Designing a nanobody against an acidic surface

How does a protein grip a surface crowded with negative charge? Carboxylates are comfortable in water, and a binder that covers them generally has to repay the lost hydration with hydrogen bonds, salt bridges or close packing nearby. That is the problem posed by an acidic patch on our target, a halobacterial output domain-containing protein from Halobaculum.

The target sequence: METPTYRTDWTEFERPSTAVVVAVAEAIGVEADQLPVLNEYVDGDALDTLLRRSNAGVEVSFEYDTVTVRASSDGRLDVESLR

The starting nanobody: EVQLVESGGGLVQPGGSLRLSCAASGFYFQYLSMSWVRQAPGKGLEWVATIGAESGSTDYVDSVQGRFTISRDNAKKSLYLQMNSLRAEDTAVYYCARGDPRRRRDSLSDVKRGQGTLVTVSS

The two are predicted to dock like this:
């Protein structure tokens, strides 16, 4: 089983959606501008609103390029390679 | 490797000014909020100021509002704190920190920061 998990804290970013793009870029070793547009996979503004406004435990999971992203309202952002 | 290196501290008289700098490397500086925190002798860490990455919005602890100005230069990956009208109670080790420590789920003491730069305000 090969499932490298890259973890970061999206609260370090002004927007969770920016944190996703940067974390994925770091996890797979490319520049952020080499990734597909995030909005083709998930509504970035909706993600930002949901994660920043939730005090309750909310977790969102989605596929982005070659990875699975899990982001939670507590600040956790995990990137897991699909392959 | 993430690195944060603070500088610009020193000895200054009450009412004086200092400008602190923080050199950042090993991460995408332009995308992160950045903060200053400080630790007075024998006390815990105190959040001082935060500047947003995209908006450039700033926020300050009440005790420094109007006297301190946080700024950043994304091209130089540098964070600054202009401190004016300094007071004895501003004496502390000042640290550059990634993100906004007020929004972290962990304690302030767990914030990733540099080695710090000492500011001493004394006659």
């Amino acid at each position: 089983m090969e499932t490298p998990t890259y973890r970061t804290d999206w609260t370090e970013f002004e927007r969770p959606s920016t944190a996703v793009v940067v974390a994925v870029a770091e996890a797979i070793g490319v520049e952020a501008d080499q990734l597909p547009v995030l909005n083709e996979y998930v509504d970035g503004d909706a993600l930002d609103t949901l994660l920043r406004r939730s005090n309750a435990g909310v977790e969102v999971s989605f596929e982005y390029d070659t990875v699975t992203v899990r982001a939670s309202s507590d600040g956790r952002l995990d990137v897991e390679s699909l392959r | 490797e993430v690195q944060l290196v603070e500088s610009g501290g020193g000895l200054v008289q009450p009412g004086g000014s200092l400008r602190l700098s923080c050199a950042a490397s090993g991460f995408y500086f332009q995308y992160l909020s950045m903060s200053w925190v400080r630790q007075a002798p024998g006390k815990g860490l105190e959040w001082v100021a935060t500047i947003g990455a995209e908006s450039g919005s700033t926020d300050y602890v009440d005790s420094v509002q109007g006297r301190f100005t946080i700024s950043r230069d994304n091209a130089k990956k540098s964070l600054y704190l202009q401190m004016n009208s300094l007071r004895a109670e501003d004496t502390a080790v000042y640290y550059c920190a990634r993100g906004d420590p007020r929004r972290r789920r962990d304690s302030l003491s767990d914030v990733k920061r540099g080695q710090g730069t000492l500011v001493t305000v004394s006659s």

All structures and binding effects here come from a structure prediction model, with no laboratory measurement behind them. Residues are numbered sequentially along each chain, without an antibody numbering scheme. Every change is made in the binder, and each variant is compared with the reference, the best design so far.

What happens with A to Y at position 53 and E to D at position 54, both in the CDR2 loop? The starting design has no reliable placement on the target, so neither residue has assignable contacts.

Prediction: The variant ranks lower, and the start remains the reference. Its placement is also uncertain, leaving no structural explanation.

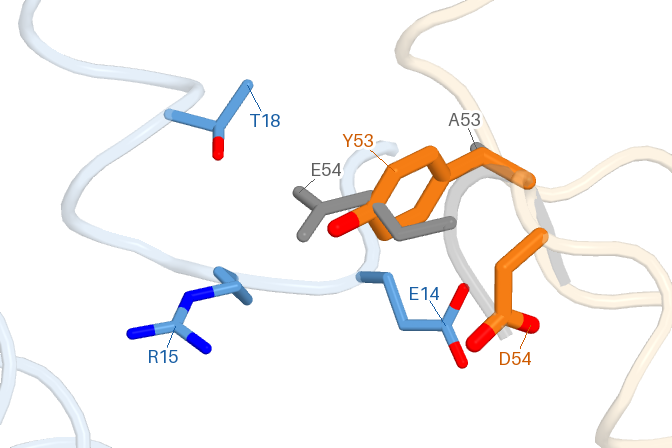
A to Y at 53 and E to D at 54, with old side chains gray, new ones orange and target E14, R15 and T18 blue. Here and below, any dashes link polar atoms that lie close in one sampled model; only those that persist from model to model count as bonds in the text.

What about L to Y at position 32, in CDR1, where the leucine likewise has no defined partners?

Prediction: This is predicted to improve binding greatly and becomes the reference. The nanobody now docks convincingly, with its Y32 against target E12, F13 and E26 and hydrogen bonded to E26. A broad ring tipped with a hydroxyl probably suits this mix of aromatic and acidic neighbors.

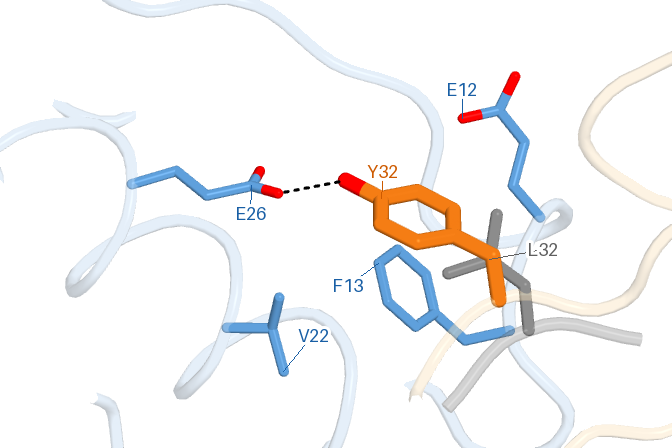
L to Y at 32, near target E12, F13, V22 and E26.

How do E to D at position 54 and G to A at position 99 fare? Binder E54 hydrogen bonds to target T18 and, through its backbone, to the similarly charged E14. Binder G99, in CDR3, grazes target E12.

Prediction: The pair ranks far lower, and the binder can no longer be placed reliably. A shorter reach at 54 or an extra methyl at 99 could be responsible.

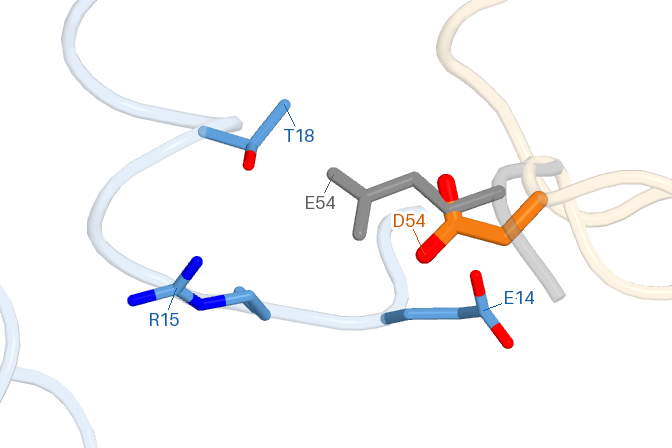
E to D at 54, overlaid on the earlier design's pose, with target E14, R15 and T18.

What follows from S to N at position 55 with G to R at position 99? The serine's side chain and backbone hydrogen bond to target E14, while the glycine skims target E12.

Prediction: Binding is predicted to diminish sharply. No dependable docking remains, and either change could be the cause.

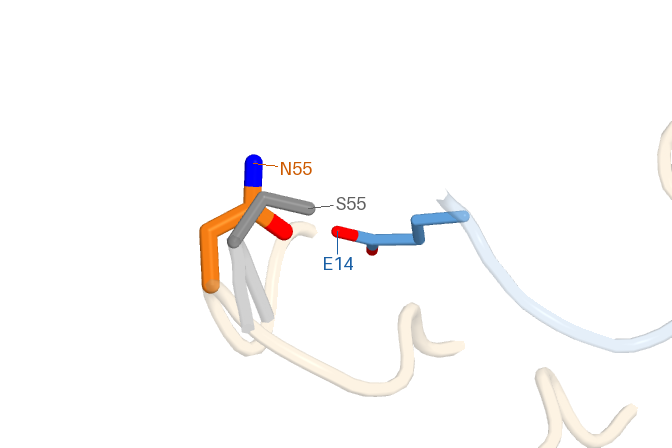
S to N at 55, beside target E14.

And G to R at position 99 alone, replacing that light touch on target E12?

Prediction: It is computed to be strongly unfavorable, enough by itself to unsettle the docking. Despite the nearby acid, the loop may need glycine's small size or backbone freedom more than a positive charge.

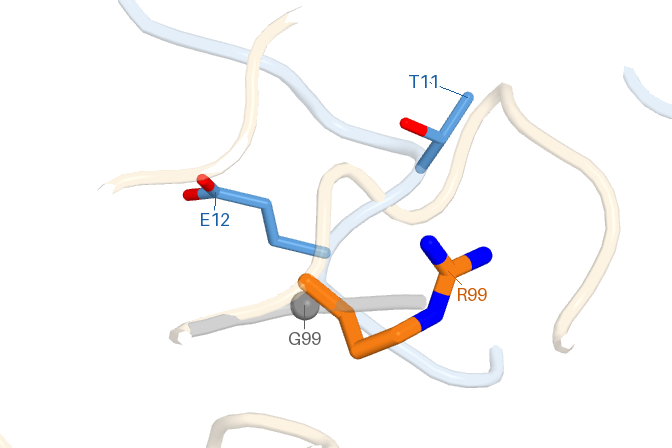
G to R at 99, overlaid on the earlier design's pose, with target T11 and E12.

What do Y to L at position 28 and G to R at position 52 do? The tyrosine lies against target V22, A25 and E26, with hydrogen bonds to E26 and the V30 backbone. The glycine just reaches target E14.

Prediction: The variant ranks higher, and both changes enter the reference. Binder L28 keeps target V22 and its backbone hydrogen bond to E26, while binder R52 rests on target E14. Binder Y31, Y32 and E54 gain packing with target T18, V22 and R15 respectively, though binder R98 loses its packing with target E12. The loops seem to settle more closely, but neither change can take sole credit.

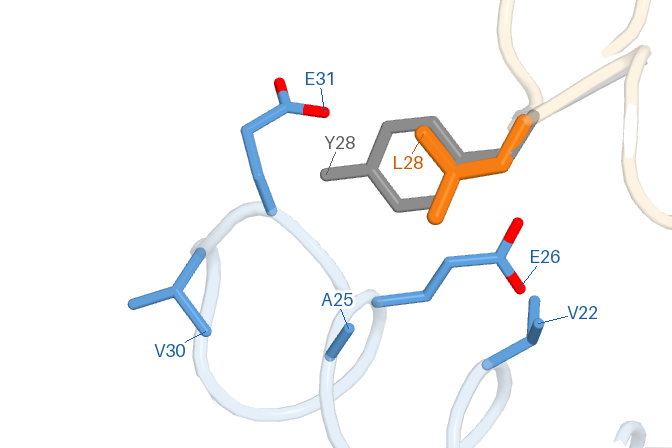
Y to L at 28, near target V22, A25, E26, V30 and E31.

What about R to Q at position 52 and D to S at position 100? The arginine leans on target E14, and the aspartate brushes target T11.

Prediction: The ranking is essentially unchanged, so the reference stays. Glutamine also rests on target E14, and serine only grazes target T11 and E12. Charge at 52 appears dispensable.

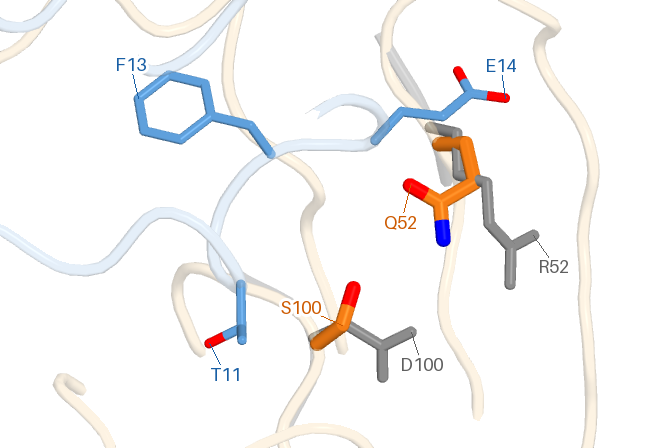
R to Q at 52 and D to S at 100, near target T11, F13 and E14.

What if we make Y to L at position 32? The tyrosine now touches target E12, F13, V22 and E26, hydrogen bonding to the last.

Prediction: This is predicted to impair binding. Leucine reaches only target E12 and F13. Binder L28 loses target V22 and its hydrogen bond to E26, and binder Y31 loses target T18, suggesting that tyrosine at 32 also seats its neighbors.

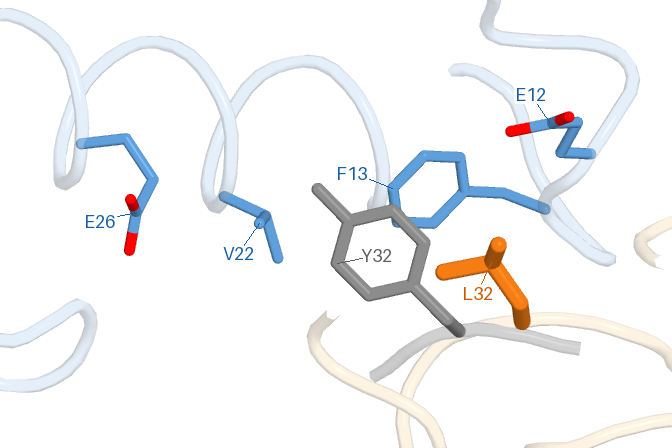
Y to L at 32, near target E12, F13, V22 and E26.

How do Y to M at position 31 and R to L at position 103 compare? The tyrosine covers target F13, T18, V22 and A32. The arginine touches target T11 and hydrogen bonds to the F13 backbone.

Prediction: The variant is inferior by the score. Methionine keeps only target V22, and leucine only target T11. Binder L28 loses its contacts, although binder S33 gains a hydrogen bond to the target E14 backbone. Reduced packing and the missing arginine bond may both contribute.

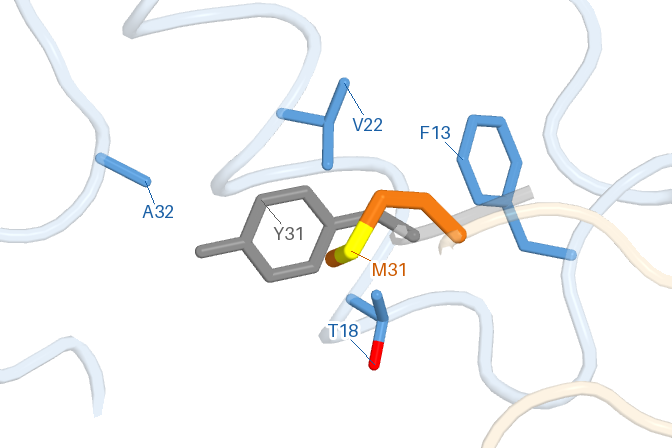
Y to M at 31, near target F13, T18, V22 and A32.

What does Y to V at position 32 do, where the ring spans target E12, F13, V22 and E26?

Prediction: It ranks far lower. Valine holds only target E12 and F13, and binder L28 and Y31 lose the same contacts as with leucine. It is probably too short to bridge the patch.

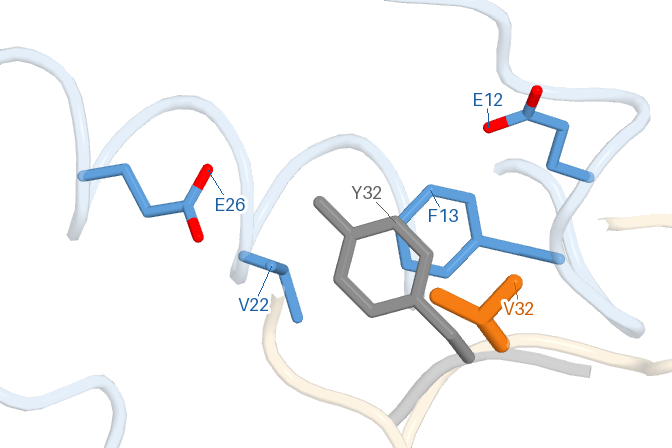
Y to V at 32, near target E12, F13, V22 and E26.

What comes of S to I at position 33 and R to P at position 105? The serine shares a backbone-to-backbone hydrogen bond with target E12, and the arginine lies against target D74.

Prediction: The pair is predicted to boost binding and joins the reference. Isoleucine keeps the backbone bond and adds packing across target E12, F13 and E14. Proline makes no lasting target contact, and binder R103 no longer sits close to the like charge of binder R52. Added packing and eased repulsion are both plausible reasons.

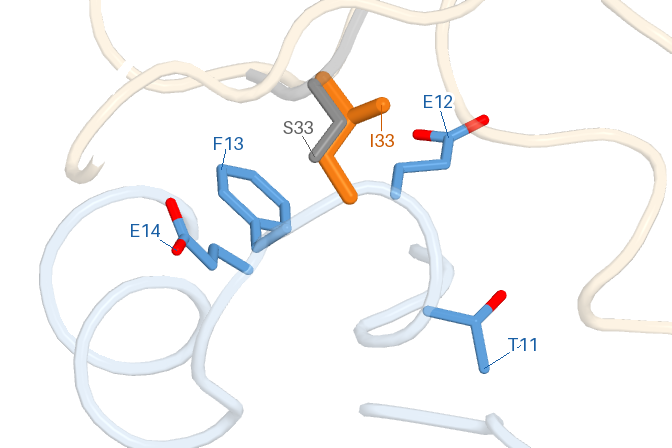
S to I at 33, near target T11, E12, F13 and E14.

What about F to I at position 27 with Y to F at position 32? Binder F27 only brushes target E26, whereas binder Y32 hydrogen bonds to it and also touches target E12, F13 and V22.

Prediction: This is computed to be highly unfavorable. Binder I27 has no stable contact, and F32 retains just target E12 and F13. The missing hydroxyl is a likely cause, though the change at 27 may share the blame.

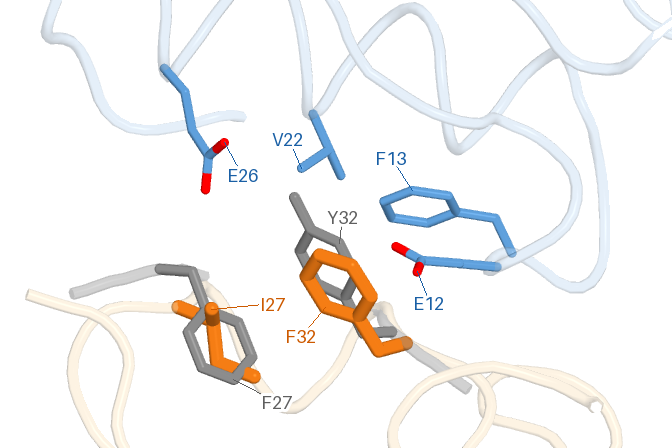
Y to F at 32 and F to I at 27, near target E12, F13, V22 and E26.

How do G to K at position 99 and R to L at position 104 fare? The glycine skims target E12, while the arginine contacts target T11 and forms a salt bridge with D9.

Prediction: The variant is far inferior by the score. Lysine takes over the bridge to target D9, and leucine makes only glancing contacts. The replacement bridge apparently cannot offset losing the glycine, the arginine's packing, or both.

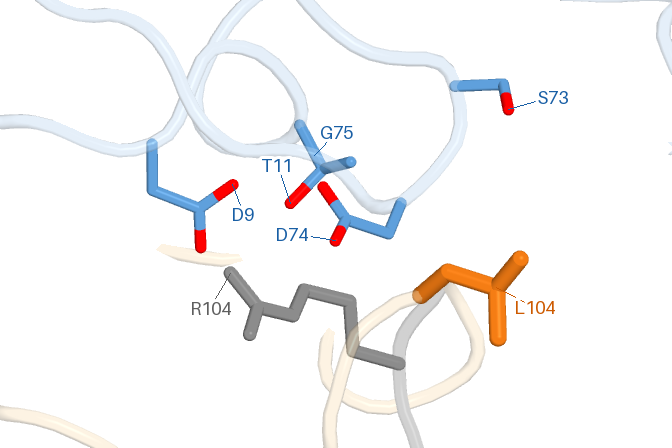
R to L at 104, near target D9, T11, S73, D74 and G75.

What happens with I to A at position 33 and D to N at position 110? The isoleucine covers target E12, F13 and E14, and the aspartate has no regular target partner.

Prediction: Binding is predicted to diminish. Alanine keeps only the backbone bond to target E12. Since binder N110 also stays off the target, lost packing at 33 is the likelier explanation.

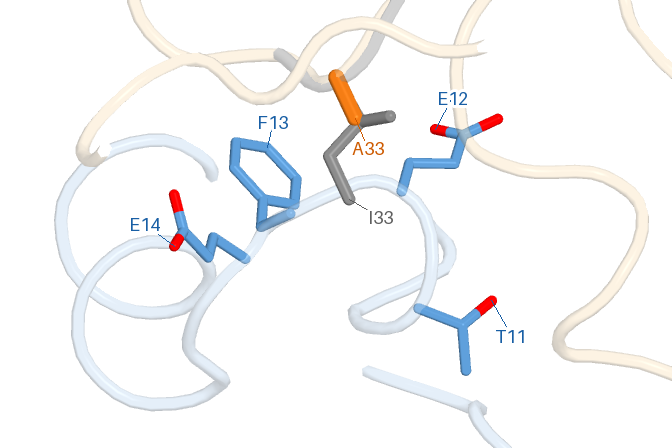
I to A at 33, near target T11, E12, F13 and E14.

What do L to R at position 28 and I to K at position 33 bring? The leucine sits on target V22 and E26, and the isoleucine along target E12 to E14.

Prediction: The pair ranks lower. Arginine forms salt bridges with target E26 and E31 but leaves V22, while lysine preserves the isoleucine's contacts. Binder Y32 loses target E26, and binder Y31 loses target A32. The arginine may be competing with Y32 for the same carboxylate.

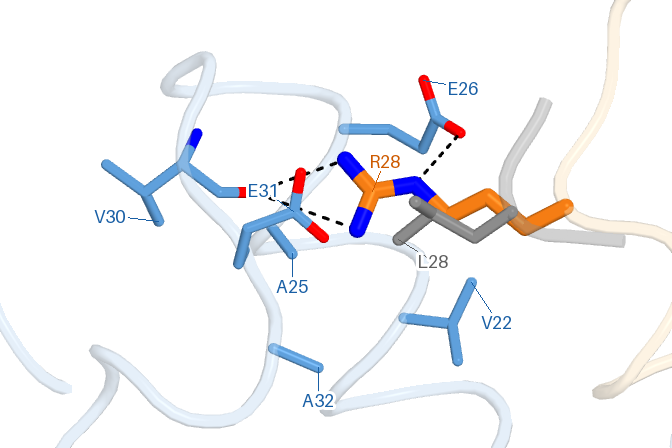
L to R at 28, near target V22, A25, E26 and E31.

And L to D at position 28 with Y to R at position 32? Both old residues touch target V22 and hydrogen bond to target E26.

Prediction: These changes are predicted to impair binding. Aspartate keeps only target V22. Arginine touches target F13, hydrogen bonds to T8 and forms a salt bridge with E12, while binder Y31 loses target T18 and A32. The new polar contacts seem not to repay the loss of target E26 and nearby packing.

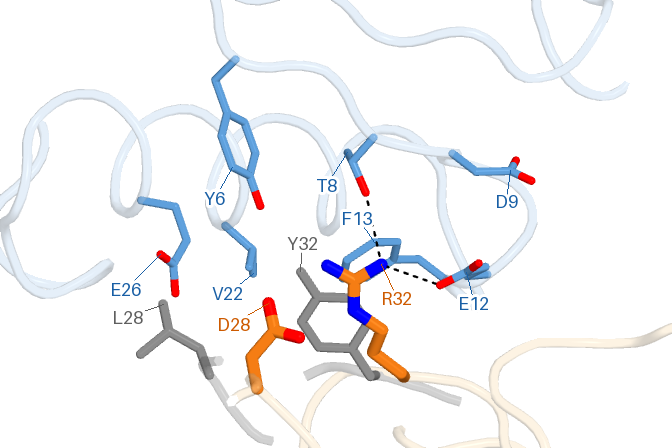
Y to R at 32 and L to D at 28, near target T8, E12, F13, V22 and E26.

What about R to N at position 52, where the arginine rests on target E14?

Prediction: The variant ranks about level, and the reference keeps its arginine. Asparagine makes the same contact, again suggesting that this position needs no positive charge.

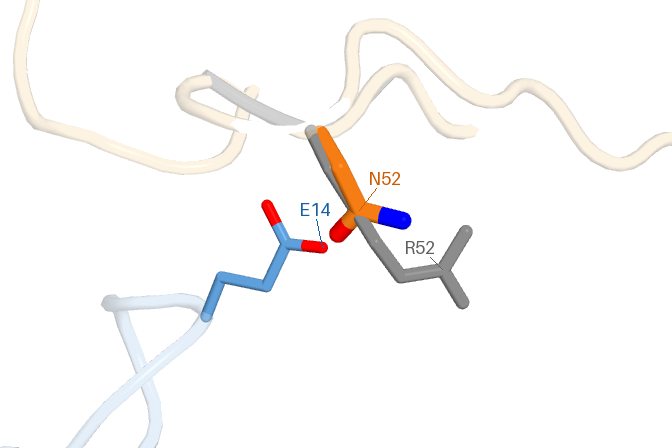
R to N at 52, beside target E14.

What follows from Y to L at position 32 and R to G at position 52? The tyrosine links target E12 and F13 to V22 and E26, and the arginine meets target E14.

Prediction: The pair ranks far lower. Leucine loses target V22 and E26, binder L28 and Y31 shed contacts, and glycine hardly reaches target E14. The drop exceeds that for leucine alone on an earlier reference, hinting that a side chain at 52 helps.

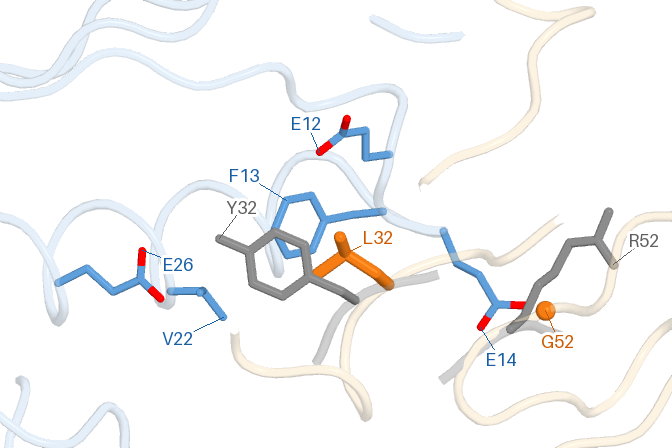
Y to L at 32 and R to G at 52, near target E12, F13, E14, V22 and E26.

How do I to R at position 33 and R to S at position 103 fare? The isoleucine lies along target E12 to E14, and the old arginine hydrogen bonds to the backbones of target T11 and F13.

Prediction: This is computed to be unfavorable. Binder R33 gains a bond to the target T11 backbone but loses E14, while binder S103 merely brushes target T11. The losses at the two positions probably outweigh the gain.

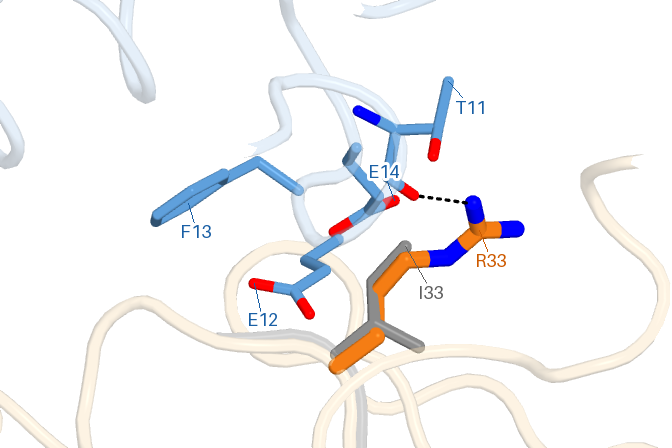
I to R at 33, near target T11, E12, F13 and E14.

The best design overall carries Y to L at position 28, L to Y at 32, S to I at 33, G to R at 52 and R to P at 105. It ranks far higher than the start, and its interface is predicted with confidence.

Its sequence: EVQLVESGGGLVQPGGSLRLSCAASGFLFQYYIMSWVRQAPGKGLEWVATIRAESGSTDYVDSVQGRFTISRDNAKKSLYLQMNSLRAEDTAVYYCARGDPRRRPDSLSDVKRGQGTLVTVSS

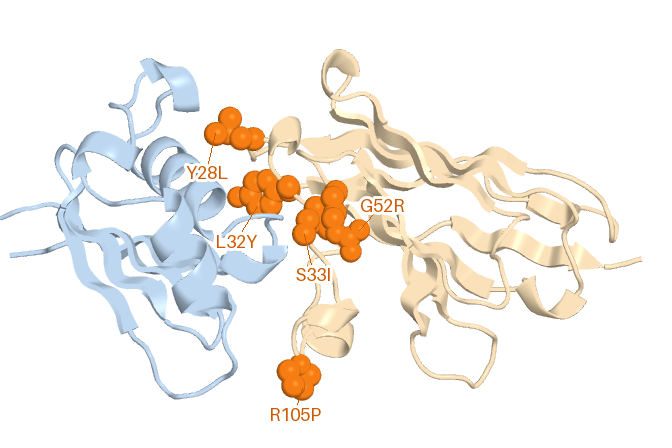
The final complex, with the target pale blue, the binder pale orange and side chains that differ from the start as orange spheres.

So what does this target want? The predictions favor a CDR1 that packs closely among the acids. Tyrosine at 32 has the clearest support, spanning target F13 and V22 while hydrogen bonding to E26. Around it, the favored design has tyrosine at 31 over target F13, T18, V22 and A32, leucine at 28 on target V22 and E26, and isoleucine at 33 along target E12 to E14, though the evidence for these comes from paired changes.

Polar contacts complete the modelled interface. Binder E54 pairs with target R15 and hydrogen bonds to T18, and binder S55 hydrogen bonds to target E14. Arginine, glutamine and asparagine all appear acceptable at 52. In CDR3, binder R98 and R104 form salt bridges with target E12 and D9 respectively, while binder R103 holds the target backbone.

The predictions argue against replacing tyrosine at 32 or glycine at 99, and against trimming the side chains at 31, 33, 103 and 104. Even on this acidic surface, they do not favor a new salt bridge that costs existing packing and hydrogen bonds.